The target is an Imm10 family immunity protein from an unclassified Streptomyces. Its binding site spans a set of strands and the loops and helices around them.

Target sequence: MSESRQWEVRTVTSSPNVPDDCFVVGISEDTEGSERYFIFQSRLSAPSAQARRLEMDSYCTVTESGDVNYGGLENVVITPASITLYFNEEAVEELSLSGRRVTLGLAPEVDVPLLVSGLRKVLFYGNAEKHPRFHDPFEEG

Starting binder sequence: MELEKAPKVLLMFKLLGSSLPLVISKILDDIDENMKPGDEYVASYVREVDGLYIEFRIKVEKLSSGKAKLKLLSAEIVELQ

Predicted starting complex, target first:
Amino acid sequence: MSESRQWEVRTVTSSPNVPDDCFVVGISEDTEGSERYFIFQSRLSAPSAQARRLEMDSYCTVTESGDVNYGGLENVVITPASITLYFNEEAVEELSLSGRRVTLGLAPEVDVPLLVSGLRKVLFYGNAEKHPRFHDPFEEG
Amino acid sequence: MELEKAPKVLLMFKLLGSSLPLVISKILDDIDENMKPGDEYVASYVREVDGLYIEFRIKVEKLSSGKAKLKLLSAEIVELQ
Repeated sequence: MSESRQWEVRTVTSSPNVPDDCFVVGISEDTEGSERYFIFQSRLSAPSAQARRLEMDSYCTVTESGDVNYGGLENVVITPASITLYFNEEAVEELSLSGRRVTLGLAPEVDVPLLVSGLRKVLFYGNAEKHPRFHDPFEEG
Repeated sequence: MELEKAPKVLLMFKLLGSSLPLVISKILDDIDENMKPGDEYVASYVREVDGLYIEFRIKVEKLSSGKAKLKLLSAEIVELQ
């Protein structure tokens, strides 16, 4: 049986907050924030020495259950109709995921270029050892 | 247009995007210097964003590896003077 999509993204945000020195990309099933979502967030400035010692020197992922994980994505694959997130084993445990692969649909109204641009910025923050491989529909050359 | 009609998910993303990193930055030295493996506590901070006061409660646990594990326990609108 082929992999089924877990849920469909209908809301995407991607924005800096310069006064607070952070950048946020959110993907959500609804417009209410009452269902399922992933939030990816980073600083804008370089990680501090303390952050590096605690391994909090990358983007982090926050879910609707309040779980938090730093730098747990190994691979991200985006098509016009879907996003697939590949998490390492630590992230599966910390984010309470059902498995390492999470495939979500992208509703037709989703701004995929915005999503790709935002994720390439947030997920490549800080510790390069934590940067995922990244594939998107706009790779041509 | 009333703020009550704005999509709540956009407000939540704005709040979490700035508040979690800020709470973490305030407790980073304590996590690094004063917590031992197995220690845990709950950080609580109130932050004003766009006229709303939000209380964030974050559980912090120091693992045997020396890493910190975090969980957002709640983010609730509160009224403060």

The 81-residue minibinder meets this site mainly through helix 1 and strand 3. All structures and binding outcomes here come from computation, not from experiment. Each step makes replacements in the running best and is compared with it.

## Step 1: E2K

Binder E2 sits in a loop with no steady target contact. What does reversing its charge do?

Result: E2K is predicted to be harmless but no better, and is not kept. K2 also makes no lasting contact, which probably explains the indifference.

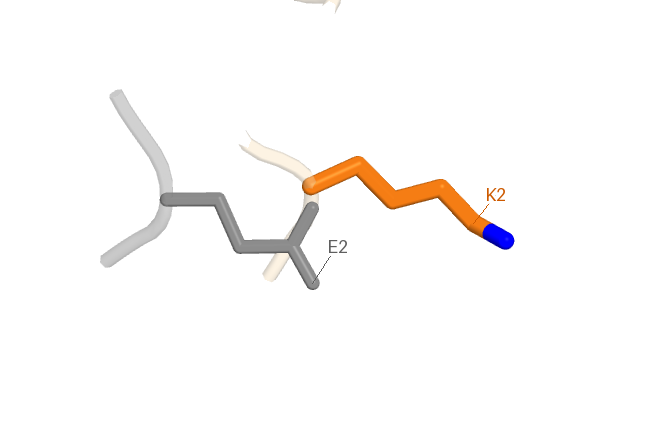
E2K, with the old binder laid onto the new pose, the old side chain gray and the new one orange; target residues, blue in close-ups, are too distant to be drawn. Here and below, any dashes link polar atoms that lie close in one sampled model; the text goes by what most predictions agree on, which may be fewer bonds.

## Step 2: V9N

In helix 1, binder V9 touches target T11, T31, E32 and G33, with a backbone hydrogen bond to T31. How does polar asparagine fare?

Result: Predicted binding is about unchanged, and valine stays. N9 retains only the contacts with target E32 and G33, suggesting that valine's others are dispensable.

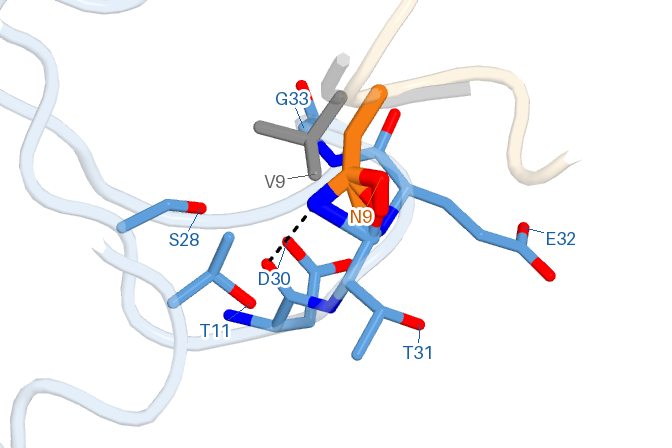
V9N with target T11, S28, T31, E32 and G33.

## Step 3: S19G

Binder S19 lies in helix 1 without consistently touching the target. Does removing its side chain matter?

Result: S19G is predicted to boost binding and is carried forward. G19 makes no steady contact either, but binder S18 switches its hydrogen bond from target D20 to N17. Glycine may act indirectly, letting the helix adjust.

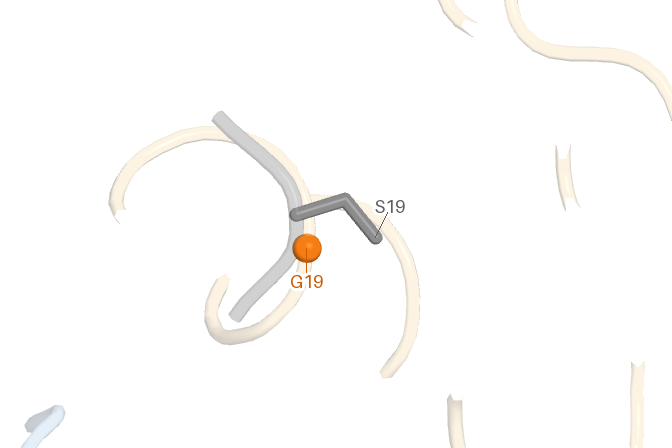
S19G, with no target residue near enough to draw.

## Step 4: L16I

Binder L16, in helix 1, rests against target I39. What follows when its isomer takes over?

Result: The replacement is predicted to be helpful and joins the running best. I16 still meets target I39, and binder V9 now reaches target S28. A better fit is plausible, though the contacts explain little.

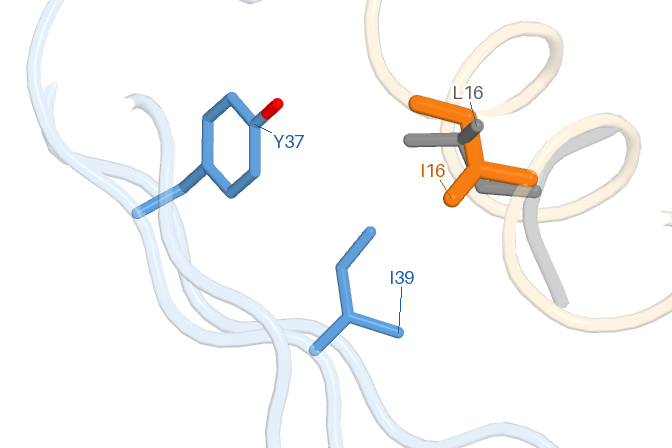
L16I with target Y37 and I39.

## Step 5: L10V/L20F/L70A

In helix 1, binder L10 touches target T11 and T13, and binder L20 grazes target V62. Binder L70, in strand 3, contacts target V68. What comes of resizing all three leucines?

Result: Together they are predicted to weaken binding, and the set is dropped. F20 reaches target Q41, C60 and V68, but V10 and A70 make only faint contact. Their lost packing may outweigh the ring's gains, although no replacement is isolated.

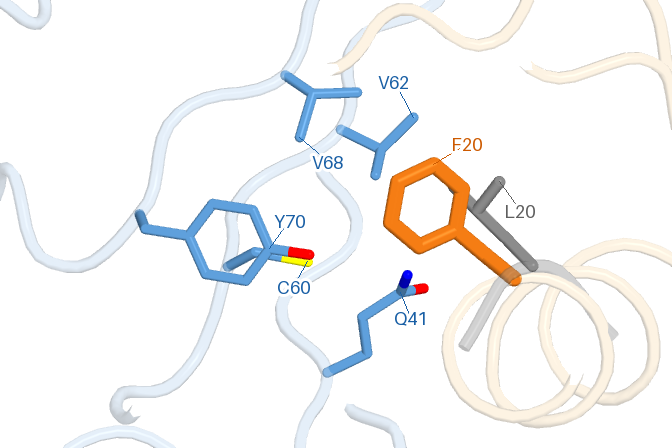
L20F with target Q41, C60, V62, V68 and Y70.

## Step 6: V9A/L10E/D32E

Binder V9 lies against target T11, S28 and the T31–G33 loop, and binder L10 against target T11 and T13. Farther along helix 1, binder D32 touches target Q50 and L54 and forms a salt bridge with R53. How does this trio of replacements fare?

Result: The combination is predicted to strengthen binding, and all three are kept. A9 holds the backbone bond to target T31, and E10 touches target T13. Binder E32 preserves the R53 and L54 contacts and hydrogen-bonds to target Q50. Its longer reach may help, but the credit cannot be divided.

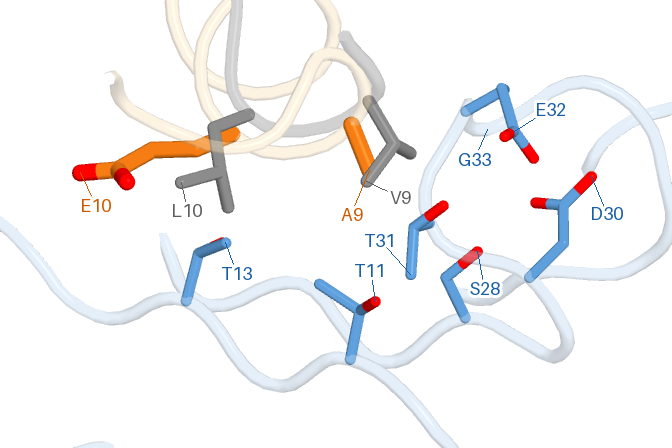
V9A/L10E with target T11, T13, T31, E32 and G33.

## Step 7: P21L

Binder P21, within helix 1, contacts target C22, Q41 and R43. What does leucine do here?

Result: P21L is predicted to boost binding and enters the running best. L21 keeps those partners and adds target S42, while binder K14 gains target S15 and N17. Leucine probably fills the site better, and it restores the backbone NH that a regular helix uses.

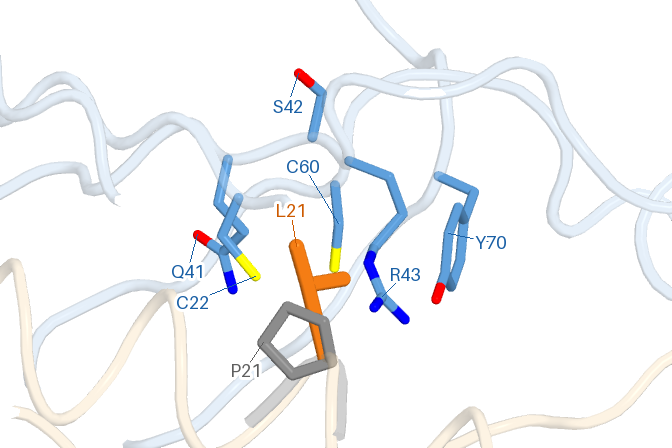
P21L with target C22, Q41, S42 and R43.

## Step 8: A9V/L22T/Y41R

In helix 1, binder A9 bonds to the backbone of target T31 and touches target E32, while binder L22 meets target D20. Binder Y41, in strand 1, has no steady target partner. What is the joint effect of replacing them?

Result: This set is predicted to be harmful and is discarded. V9 regains its broader contacts, but T22 leaves target D20 and only brushes R43. Binder R41 stays off the interface. Threonine's poor fit to helices may contribute, though it is not tested alone.

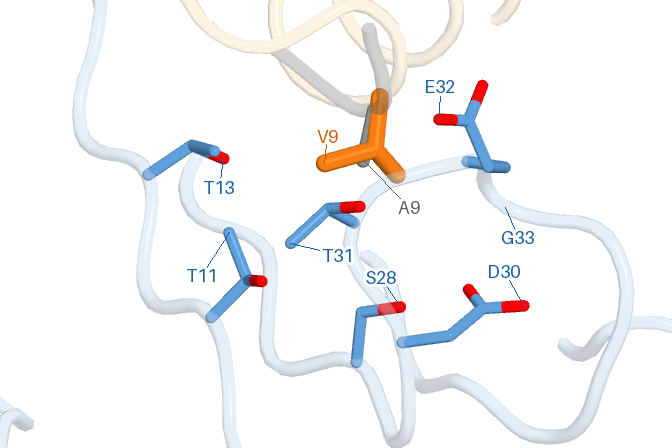
A9V with target T11, T31, E32 and G33.

## Step 9: I24L

Binder I24, in helix 1, leans on target Y70. Does moving its branch point matter?

Result: I24L is predicted to diminish binding, so isoleucine remains. L24 meets target M56 instead of Y70, and binder K14 and S18 lose target N17. Isoleucine's shape may seat the helix better.

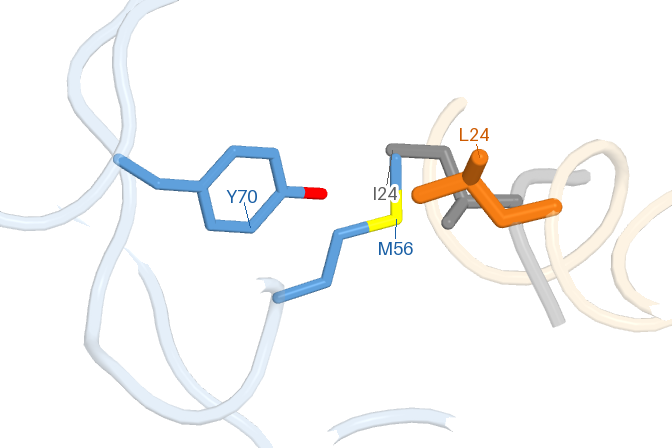
I24L with target M56 and Y70.

## Step 10: K8Q

Early in helix 1, binder K8 only skims target T31 and E32. How does neutral glutamine compare?

Result: Lysine stays, as K8Q is predicted to weaken binding. Q8 makes a backbone hydrogen bond with target T31 and touches target E32, but binder K14, I24 and L28 lose contacts. Giving up a positive charge beside an acidic loop may also cost something.

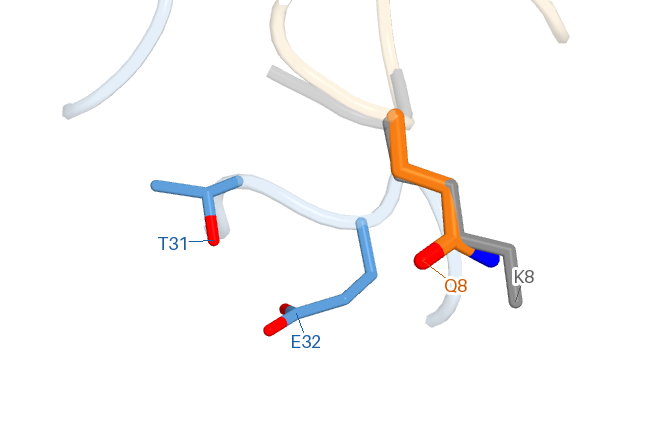
K8Q with target T31 and E32.

## Step 11: L72H

In strand 3, binder L72 sits against target G66, and their backbones share a hydrogen bond. What happens with histidine?

Result: L72H is predicted to be harmful and is not adopted. The backbone bond survives but the packing disappears, suggesting that a polar ring covers this spot less well than leucine.

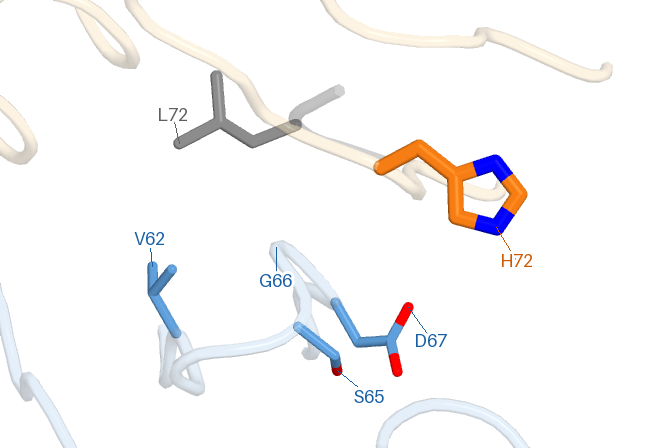
L72H with target V62, S65, G66 and D67.

## Step 12: M12A

Binder M12, in helix 1, contacts target G33 and Y37. What does shortening it do?

Result: The replacement is predicted to diminish binding, and methionine is retained. A12 loses both partners and merely grazes target E32. Methionine's length probably lets it cover the tyrosine ring.

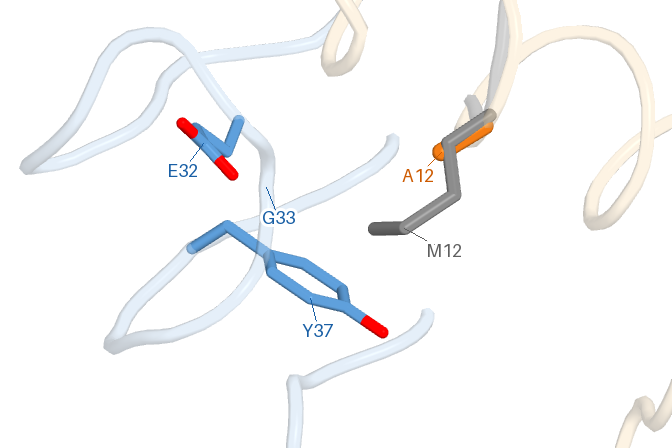
M12A with target E32, G33 and Y37.

## Step 13: F13S/S18A/D29S

Along helix 1, binder F13 covers target G26, S28, G33, Y37 and I39. Binder S18 hydrogen-bonds to target N17 and touches C22, and binder D29 bonds to target Q50. How do three smaller residues fare?

Result: They are predicted to weaken binding greatly and are rejected. S13 keeps only target I39, A18 shifts to target D20, and S29 still bonds to target Q50. Losing the aromatic ring is the likeliest cause, but this step cannot separate the three.

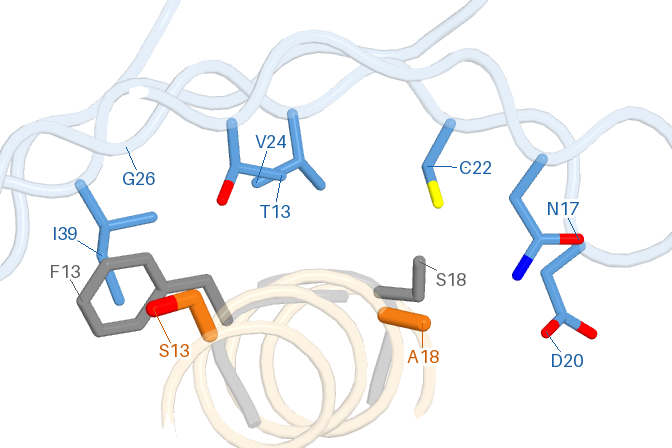
F13S/S18A with target N17, D20, C22, G26 and I39.

## Step 14: D29E

Binder D29, in helix 1, hydrogen-bonds to target Q50. Does a longer acid change anything?

Result: D29E is predicted to be harmless, with no clear gain, so the running best stands. E29 makes a backbone hydrogen bond with target Q50, which may be an adequate substitute.

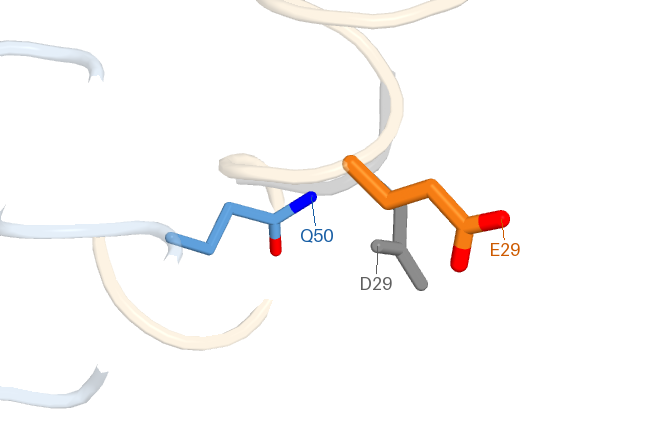
D29E with target Q50.

## Step 15: S18K

Binder S18, in helix 1, bonds to target N17 and touches C22, near acidic D20. What does a positive charge bring?

Result: S18K is predicted to diminish binding and is left out. K18 forms a salt bridge with target D20, but the N17 bond goes and binder D50 comes close to that same acid. The lost bond and the repulsion may outweigh the new pairing.

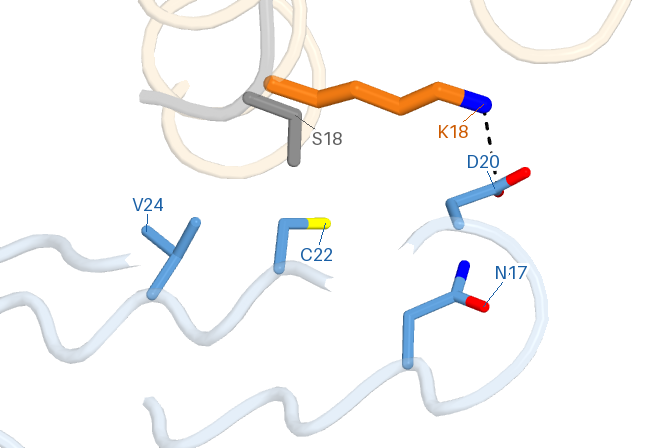
S18K with target N17, D20, C22 and V24.

## Step 16: L20A

Binder L20, in helix 1, has only glancing contact with target Q41, V62 and V68. What follows from trimming it?

Result: L20A is predicted to be very harmful, and leucine stays. A20 just brushes target Q41, while binder K14, L21 and I24 lose contacts. Leucine's own target contacts do not explain so large a drop; it may support the binder's fold or position the helix.

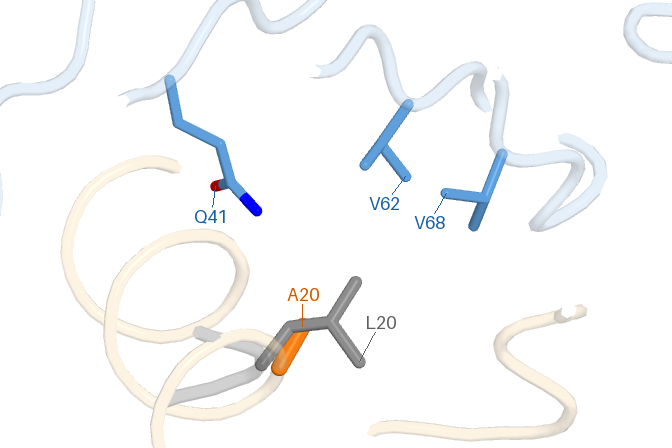
L20A with target Q41, V62 and V68.

## The final design

The overall best comes from step 7 and carries V9A/L10E/L16I/S19G/P21L/D32E. It is predicted to bind far better than the start, with a confidently modelled interface.

Final sequence: MELEKAPKAELMFKLIGSGLLLVISKILDDIEENMKPGDEYVASYVREVDGLYIEFRIKVEKLSSGKAKLKLLSAEIVELQ

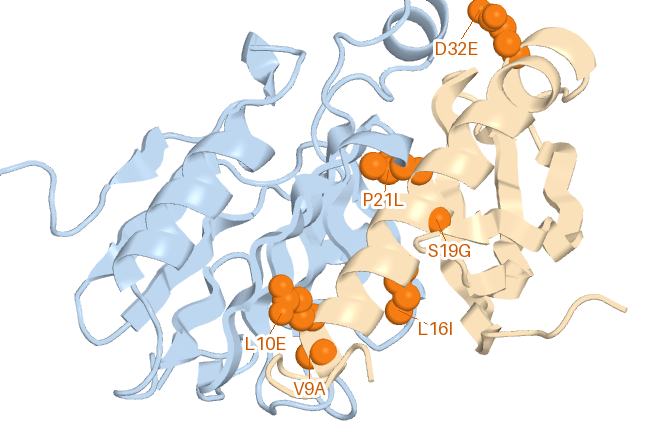
The final complex, with the target pale blue, the binder pale orange and side chains that differ from the start as orange spheres.

The predictions favor a helix with a shaped hydrophobic face. Binder M12, aromatic F13 and branched I16 cover the patch around target Y37 and I39. Leucine suits binder position 21, against target C22 and Q41–R43, and isoleucine suits position 24, against target Y70. Glycine at 19 and leucine at 20 are favored despite little direct contact.

Around this face, the favored design has lysine at 8, a small hydrogen-bonding serine at 18 for target N17, and acids at 29 and 32 facing target Q50 and R53. In binder strand 3, L70 and L72 cover target V68 and G66, K67 pairs with target E55 and E90, and K71 with target D67.

Binder positions 2, 9 and 29 tolerate the single replacements tried. The predictions argue against shrinking M12, L20 or, probably, F13, and against glutamine at 8, lysine at 18, proline at 21, leucine at 24 and histidine at 72.